Mutants of a minibinder against a bacterial DinB family protein

The target was a DinB family protein from bacteria: MDTNKELRRHLLELLEGKSAHIDLETVLNEFPVAEINTRLENAPHTAWELLEHLRIAQHDIVEFSRDANHVSPKFPDGYWNKREAAAEDWKKSVSRIFDDLQTMRDLVSDEKTDLLAVIPHGDGQTVFREALLVADHNTYHLGQIALLMRILEKK

The starting binder had this sequence: MSLITKINEYLEMIEEAVIFQSRNKKKLKRYLEYEKIAREIAKNAHKMSDEERKESIKELEKFLYS

A model of the two together, with the target as the first chain:
């Protein structure tokens, strides 16, 4: 049995953007666009800020995994976009999130990818670790966006 | 935003720095040390005066933006 084949299968299931409770595609496409810049009392981030943080962080992880020349954003402000957004900005960001997610799925599904090999331009990271991080980080912030959606829908 | 909420926001940012900045072992050691400091500040924030909270926020900002 090829260990990479089993790991690949489980990673691809995880990277479908579905969780036990929350569907990434549903939440991001159904979010009320009129509320993307709404800041609730004592909430540090709007839905737009969380979406862009998710996108920027995912893009960073994906490009680090596949491109030795990738330069990560400057921490912390490079991982956030705090400008107010138009409805079209939200839709474009969601599209880019799914494009980058598919890029990670393509990297993981490629039989030539050794999931457990150390990424040469990293410091001990493997593609396997980076794929898990995409899923983990996406789910964490999706939970925040989903909560905002539930709160704002009742307005 | 309350001062305690701001402290916890900065803690979360520092925790993510450990994840995303771990690609350099020298930087990782510093970020892990700062994470310990931030966790202690957040743990005690409810016992602080507002002046102590403001000073803690300045300390966390120095780390994040230096």
């Amino acid at each position: 049995m090829d260990t990479n084949k089993e790991l690949r299968r489980h990673l691809l299931e995880l990277l479908e953007g579905k969780s036990a409770h929350i569907d990434l595609e549903t939440v991001l496409n159904e979010f009320p666009v009129a509320e993307i810049n709404t800041r609730l009392e004592n909430a540090p981030h709007t839905a737009w800020e969380l979406l862009e943080h998710l996108r920027i962080a995912q893009h960073d992880i994906v490009e680090f995994s596949r491109d030795a020349n990738h330069v990560s954003p400057k921490f912390p402000d490079g991982y956030w976009n705090k400008r107010e957004a138009a409805a079209e900005d939200w839709k474009k960001s969601v599209s880019r999130i799914f494009d980058d997610l598919q890029t990670m799925r393509d990297l993981v599904s490629d039989e030539k990818t050794d999931l457990l090999a150390v990424i040469p331009h990293g410091d001990g990271q493997t593609v396997f670790r980076e794929a898990l991080l995409v899923a983990d980080h996406n789910t964490y912030h999706l939970g925040q966006i989903a909560l905002l959606m539930r709160i704002l829908e009742k307005k | 935003m309350s001062l305690i909420t701001k402290i916890n926001e900065y803690l979360e940012m520092i925790e993510e720095a450990v994840i995303f900045q771990s690609r350099n072992k020298k930087k990782l050691k510093r970020y892990l040390e700062y994470e310990k400091i931030a966790r202690e500040i957040a743990k005690n924030a409810h016992k602080m005066s507002d002046e102590e909270r403001k000073e803690s926020i300045k300390e966390l900002e120095k780390f994040l933006y230096s």

Every structure and effect described here came from a computer prediction, and nothing was measured.

1. We began with R23K, made in the starting design, which served as the reference for comparison. The binder's Arg23, in a loop, formed salt bridges with target Asp60 and Glu130, rested against Phe64 and hydrogen-bonded to Ser72. In the prediction, R23K rendered the binder no more or less sticky toward the target. Lysine kept the Phe64 and Ser72 contacts without the salt bridges, so a positive charge near those acids may have been enough. The reference stayed.

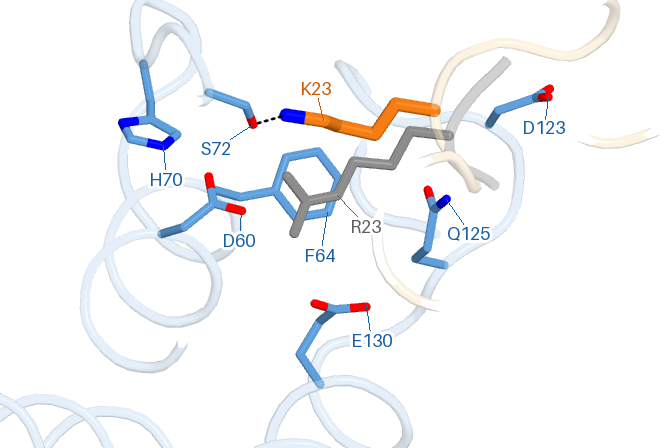
R23K is shown near target Asp60, Phe64, Ser72 and Glu130, with the old side chain gray, the new one orange and the target's residues blue. Here and below, any dashes link polar atoms that lie close in one sampled model; the text follows the consensus of the predictions, so the two can differ.

2. Next came F20W with S22E, both in the binder's first helix. Phe20 lay against target Ala57, Ile61, Tyr79 and His137, while Ser22 grazed target Asp123, Gln125 and Arg129. Were the binder to take on both, the predicted result would be a large loss of binding. The mutant could not be placed reliably on the target and was set aside. Tryptophan may have been too bulky, or glutamate repelled by Asp123, but the pair left that open.

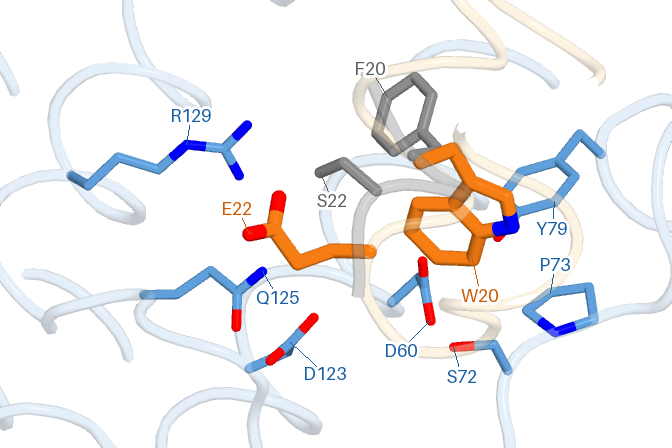
F20W and S22E are laid onto the earlier design's pose, near target Asp60, Tyr79, Asp123, Gln125 and Arg129.

3. This mutant combined M1Q and I19M. At the binder's tip, Met1 touched target Pro44, and in the first helix Ile19 touched target Leu133. The pair, when placed in the reference, left predicted binding about where it was and was not kept. Gln1 only brushed target Asn42, while Met19 met target Leu133 and His137 and made a backbone hydrogen bond with Arg129. A loss and a gain might have cancelled, or neither mattered much.

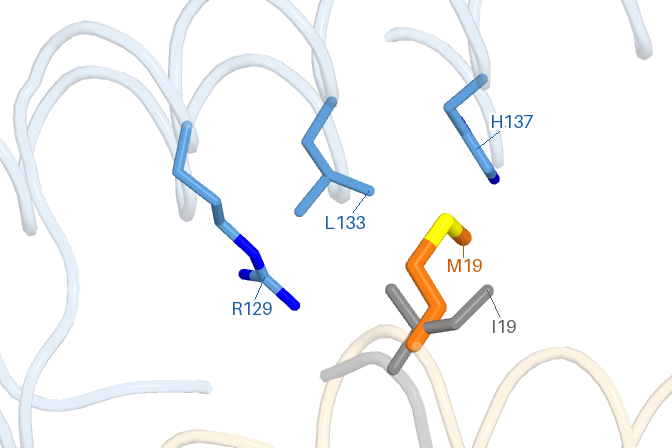
I19M is shown beside target Arg129, Leu133 and His137.

4. F20L replaced the binder ring that sat among target Ala57, Ile61, Tyr79 and His137. As modelled, it made the binder about as sticky as before, and the reference stood. Leucine leaned on target Phe75 and Tyr79, and the binder's Thr5 came against target Asn42. Apparently a smaller hydrophobic side chain could serve here without being aromatic.

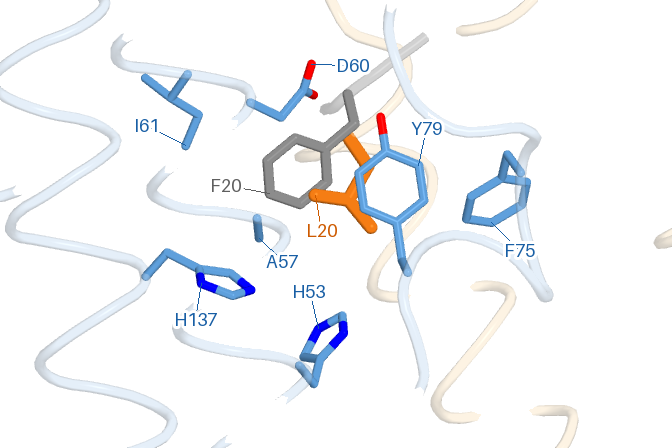
F20L is shown among target Ala57, Ile61, Phe75, Tyr79 and His137.

5. Then we had E9M, in the first helix, where the binder's Glu9 lay against target Pro44 and His45. Were the binder to adopt it, the expected result would be an improvement in binding, and this mutant became the reference. Methionine touched the same two residues, probably offering the proline ring a better partner than a charged carboxylate. Elsewhere, binder Ser22 gained a backbone hydrogen bond with target Gln125, and binder Tyr31 reached target Phe75.

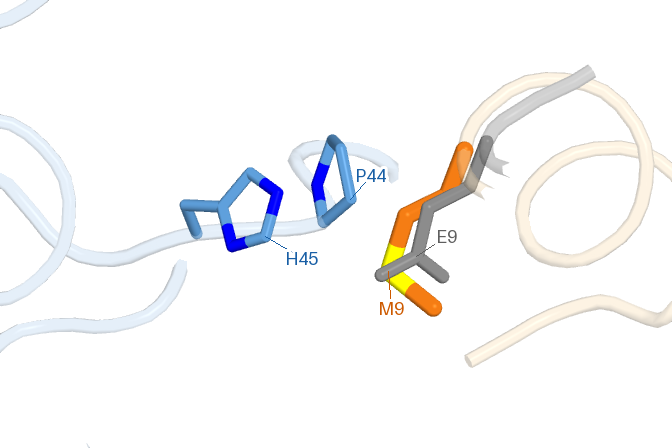
E9M is shown next to target Pro44 and His45.

6. T5I sat one helical turn earlier, where the binder's Thr5 rested on target Pro44. Placed in the reference, it shifted computed binding unfavorably and was dropped. Isoleucine touched both Asn42 and Pro44 on the target, so the contacts did not explain the decline. Perhaps a small polar side chain suited the neighborhood of that asparagine better.

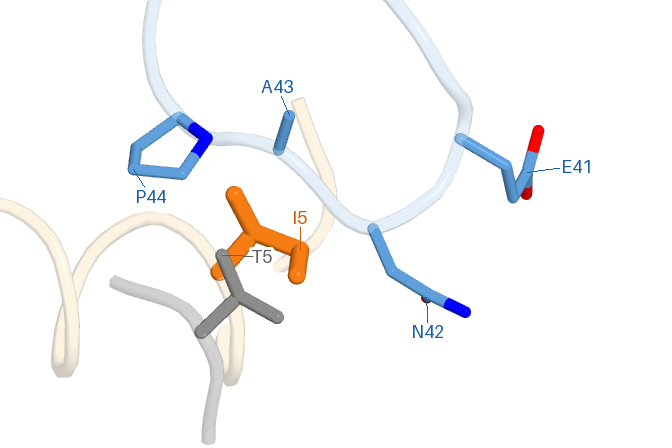
T5I is shown with target Glu41, Asn42, Ala43 and Pro44.

7. K25L took us to the binder's second helix, where Lys25 lay against target Asp123 and formed a salt bridge with it. In the prediction, this mutation rendered the binder less sticky toward the target, so lysine stayed. Leucine scarcely reached Asp123 and had no charge to offer it, which was the likely cost.

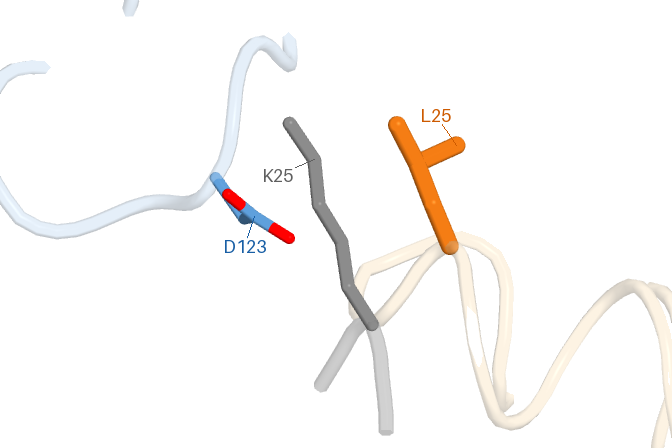
K25L is shown beside target Asp123.

8. Here R23E accompanied K25L. The binder's Arg23 had paired with target Asp60 and Glu130, also contacting Phe64 and Ser72, and its Lys25 had paired with target Asp123. Were the binder to carry both mutations, a severe loss of binding would be expected. No trustworthy arrangement of the complex emerged, and the reference stood. Since K25L alone had cost less, putting a negative charge among the target's acids probably added to the damage.

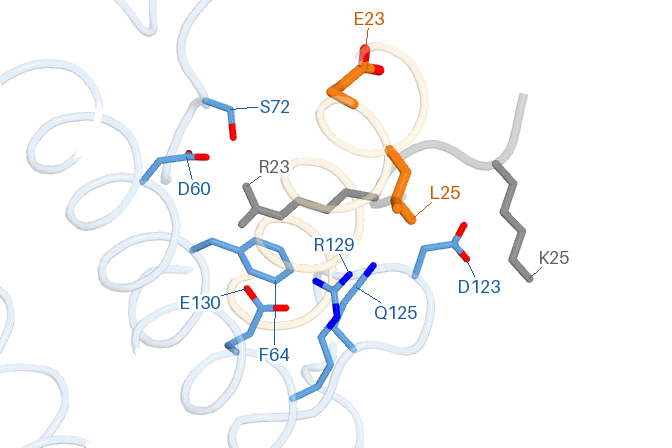
R23E and K25L are laid onto the earlier design's pose, near target Asp60, Phe64, Ser72, Asp123 and Glu130.

9. L60M changed a residue in the binder's third helix that had no lasting contact with the target. Introduced into the reference, it left modelled binding essentially where it was and was not retained. Methionine made no consistent contact either, which probably explained the indifference. Binder Thr5 gained a contact with target Asn42, while binder Leu64 lost one with target Phe75.

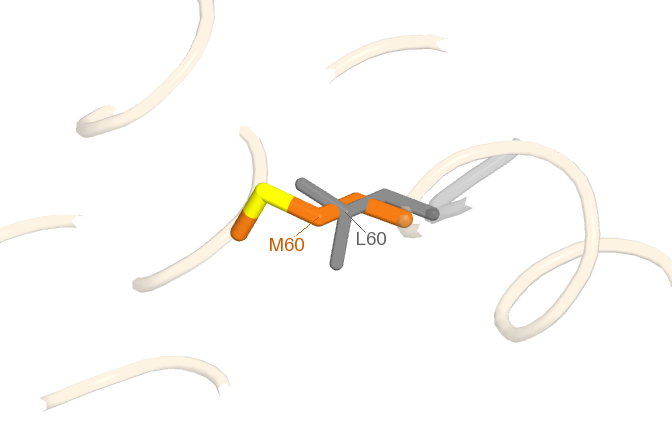
L60M is shown with no target residue close enough to be drawn.

10. Q21R altered the end of the first helix, where the binder's Gln21 just skimmed target Phe75. By the calculation, it made the binder neither more nor less sticky, and glutamine stayed. Arginine found no steady partner, and the backbone hydrogen bond between binder Ser22 and target Gln125 disappeared, suggesting that this bond contributed little.

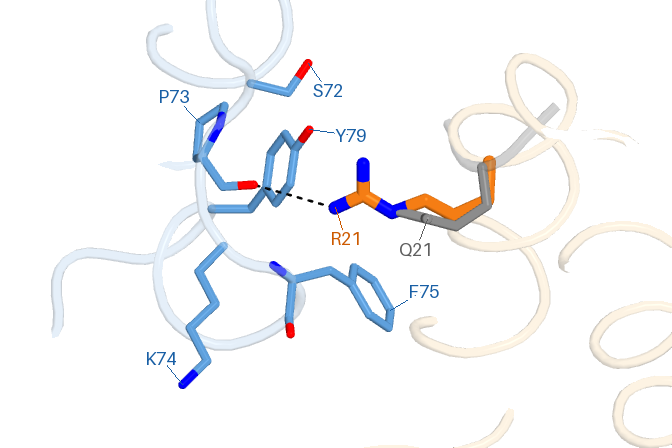
Q21R is shown near target Ser72, Pro73, Lys74, Phe75 and Tyr79.

11. M1L and S2M came together at the binder's tip, where Met1 rested on target Pro44 and Ser2 grazed target Asn42. Were the binder to take on this pair, the predicted result would be better binding, and both entered the reference. Leu1 spread across target Asn42, Ala43 and Pro44. Binder Met2 and Thr5 each nestled against Asn42 and hydrogen-bonded to it, Met2 through a backbone bond. This fuller grip on the target's loop plausibly outweighed a lost hydrogen bond between binder Glu12 and target Gln144, though neither mutation could be credited alone.

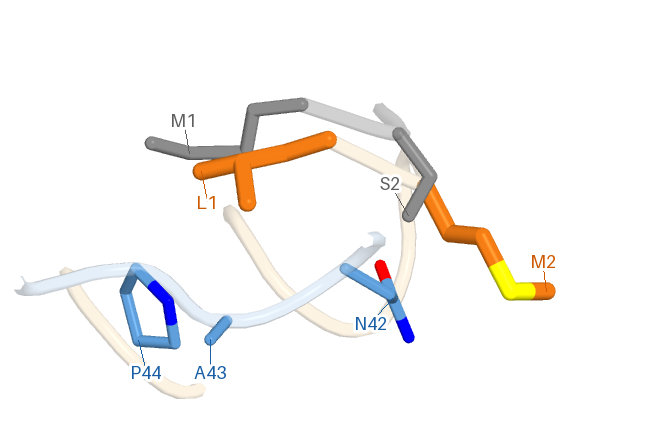
M1L and S2M are shown with target Asn42, Ala43 and Pro44.

12. A17G removed a methyl group in the binder's first helix that had pressed on target Phe75. When placed in the reference, it shifted predicted binding favorably and was carried forward. Glycine itself hardly met Phe75, but binder Glu16 and Phe20 both gained contact with that ring. Glycine usually costs a helix some stability, yet here the space it freed may have let its neighbors settle closer.

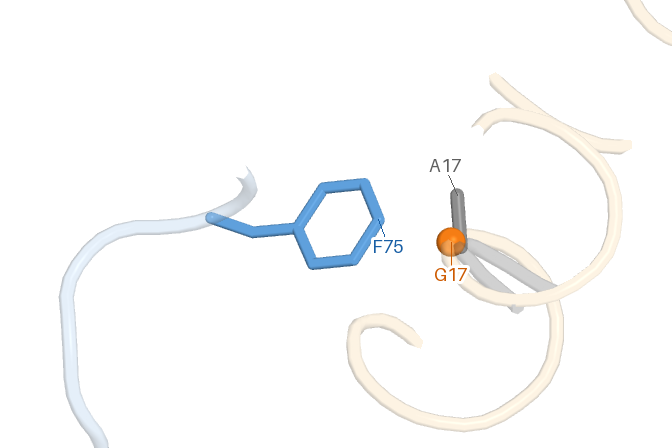
A17G is shown beside target Phe75.

13. With M9K we returned to the binder's Met9, which lay on target Pro44. In the modelled complex, the mutation rendered the binder less sticky, and methionine stayed. Lysine touched target Pro44 and His45 but brought its positive charge close to target Lys82. Repulsion may have unsettled the binder's tip, since Leu1 lost target Pro44, and Met2 and Thr5 lost their hydrogen bonds to target Asn42.

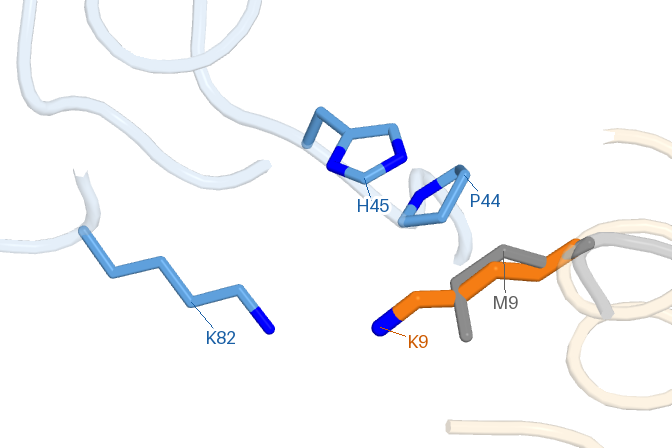
M9K is shown with target Pro44, His45 and Lys82.

14. This mutant paired G17Y with R23W. The binder's Gly17 had only brushed target Phe75, while its Arg23 engaged target Asp60, Glu130, Phe64 and Ser72. Were the binder to acquire both, the computed result would be a large loss of binding, so neither was kept. Tyr17 lay on target Phe75, and Trp23 abandoned arginine's partners for target Gln125 and Arg129. Despite some new contacts along the first helix, binder Leu1 lost target Pro44 and binder Met2 lost target Asn42. Added bulk at 17, lost charge at 23, or both could have been responsible.

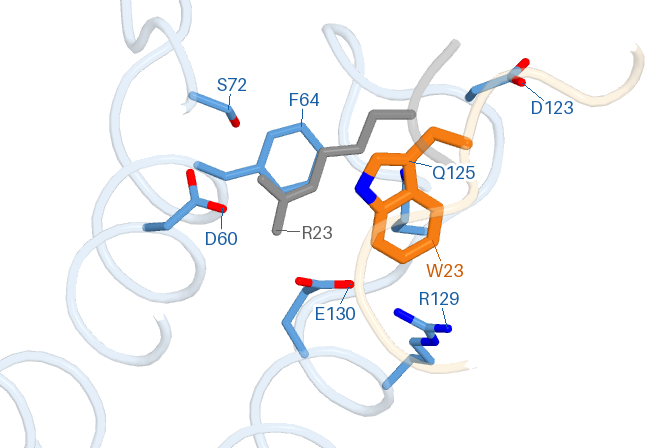
R23W is shown among target Asp60, Phe64, Ser72, Gln125, Arg129 and Glu130.

15. Next were L1F and M9L. The binder's Leu1 covered target Asn42, Ala43 and Pro44, and its Met9 shared that proline. Together in the reference, the mutations shifted expected binding sharply for the worse and were discarded. Phe1 held only target Asn42, Leu9 touched target Pro44 and His45, and binder Met2 and Thr5 lost their hydrogen bonds to Asn42. Both replacements were hydrophobic, so shape seemed to matter along this loop, although their effects could not be separated.

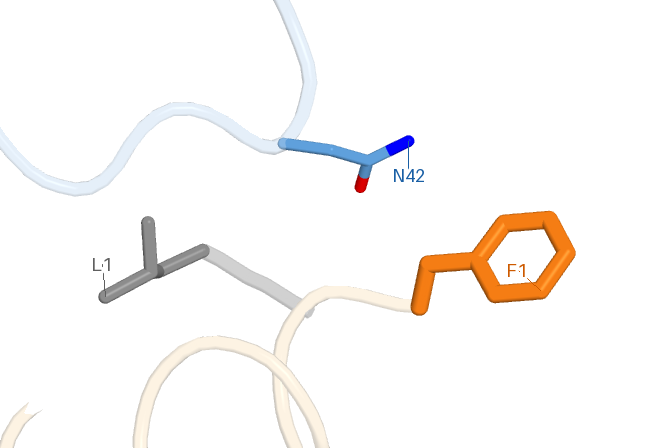
L1F is shown beside target Asn42, with the old binder laid onto the new pose.

16. E16S shortened the binder's Glu16, a first-helix residue that hydrogen-bonded to target His53, His137 and His141 and touched Phe75. In the prediction, it made the binder less sticky toward the target, and glutamate stayed. Serine merely grazed Phe75 and was presumably too short to reach the histidines. A new contact between binder Thr5 and target Pro44 did not make up the difference.

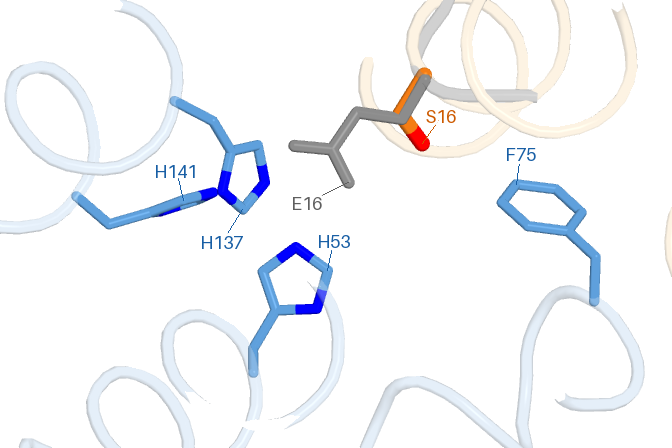
E16S is shown with target His53, Phe75, His137 and His141.

17. Y65M lay in the third helix, where the binder's Tyr65 rested against target Pro76 and Asp77 and hydrogen-bonded to the latter. Were the binder to take it on, a loss of binding would be predicted, so tyrosine remained. Methionine made only glancing contact with Asp77, probably for want of the ring and its hydroxyl. Binder Met9 gained target His45, but binder Met13 lost target Pro76, and binder Met2 and Thr5 lost their hydrogen bonds to target Asn42.

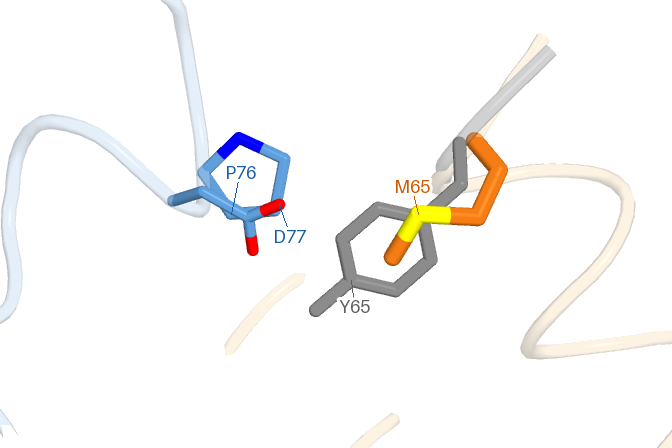
Y65M is shown next to target Pro76 and Asp77.

The best design of the series was mutant 12, which carried M1L, S2M, E9M and A17G. Its predicted binding ranked far above that of the start, and its interface was modelled with confidence. This was its sequence: LMLITKINMYLEMIEEGVIFQSRNKKKLKRYLEYEKIAREIAKNAHKMSDEERKESIKELEKFLYS

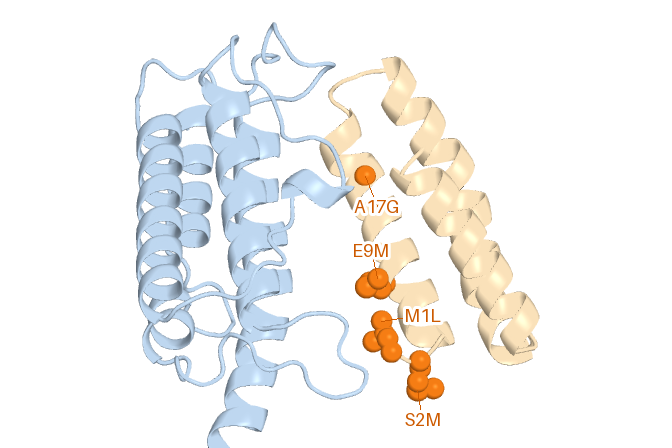
The whole final complex is shown with the target pale blue, the binder pale orange and the side chains that differ from the start as orange spheres.

So what did this target want from a binder? Along the target's loop from Asn42 to His45, the predictions favored hydrophobic side chains of a particular shape: the binder's Leu1 and Met2 as a pair, and Met9, with polar Thr5 hydrogen-bonding between them. In the middle, they favored binder Glu16 facing the target's histidines, glycine at 17 to leave room around target Phe75, and phenylalanine or leucine at 20. Near target Asp60, Glu130 and Asp123 they favored positive charge, with arginine or lysine at binder position 23 and lysine at 25. Against target Pro76 and Asp77, they favored the ring and hydroxyl of binder Tyr65.

The predictions argued against either charge at binder position 9, isoleucine at 5, and giving up the polar contacts of Glu16, Lys25 or Tyr65. The largest predicted losses came from pairs, best avoided as combinations since the blame could not be fully divided: F20W with S22E, R23E with K25L, G17Y with R23W, and L1F with M9L.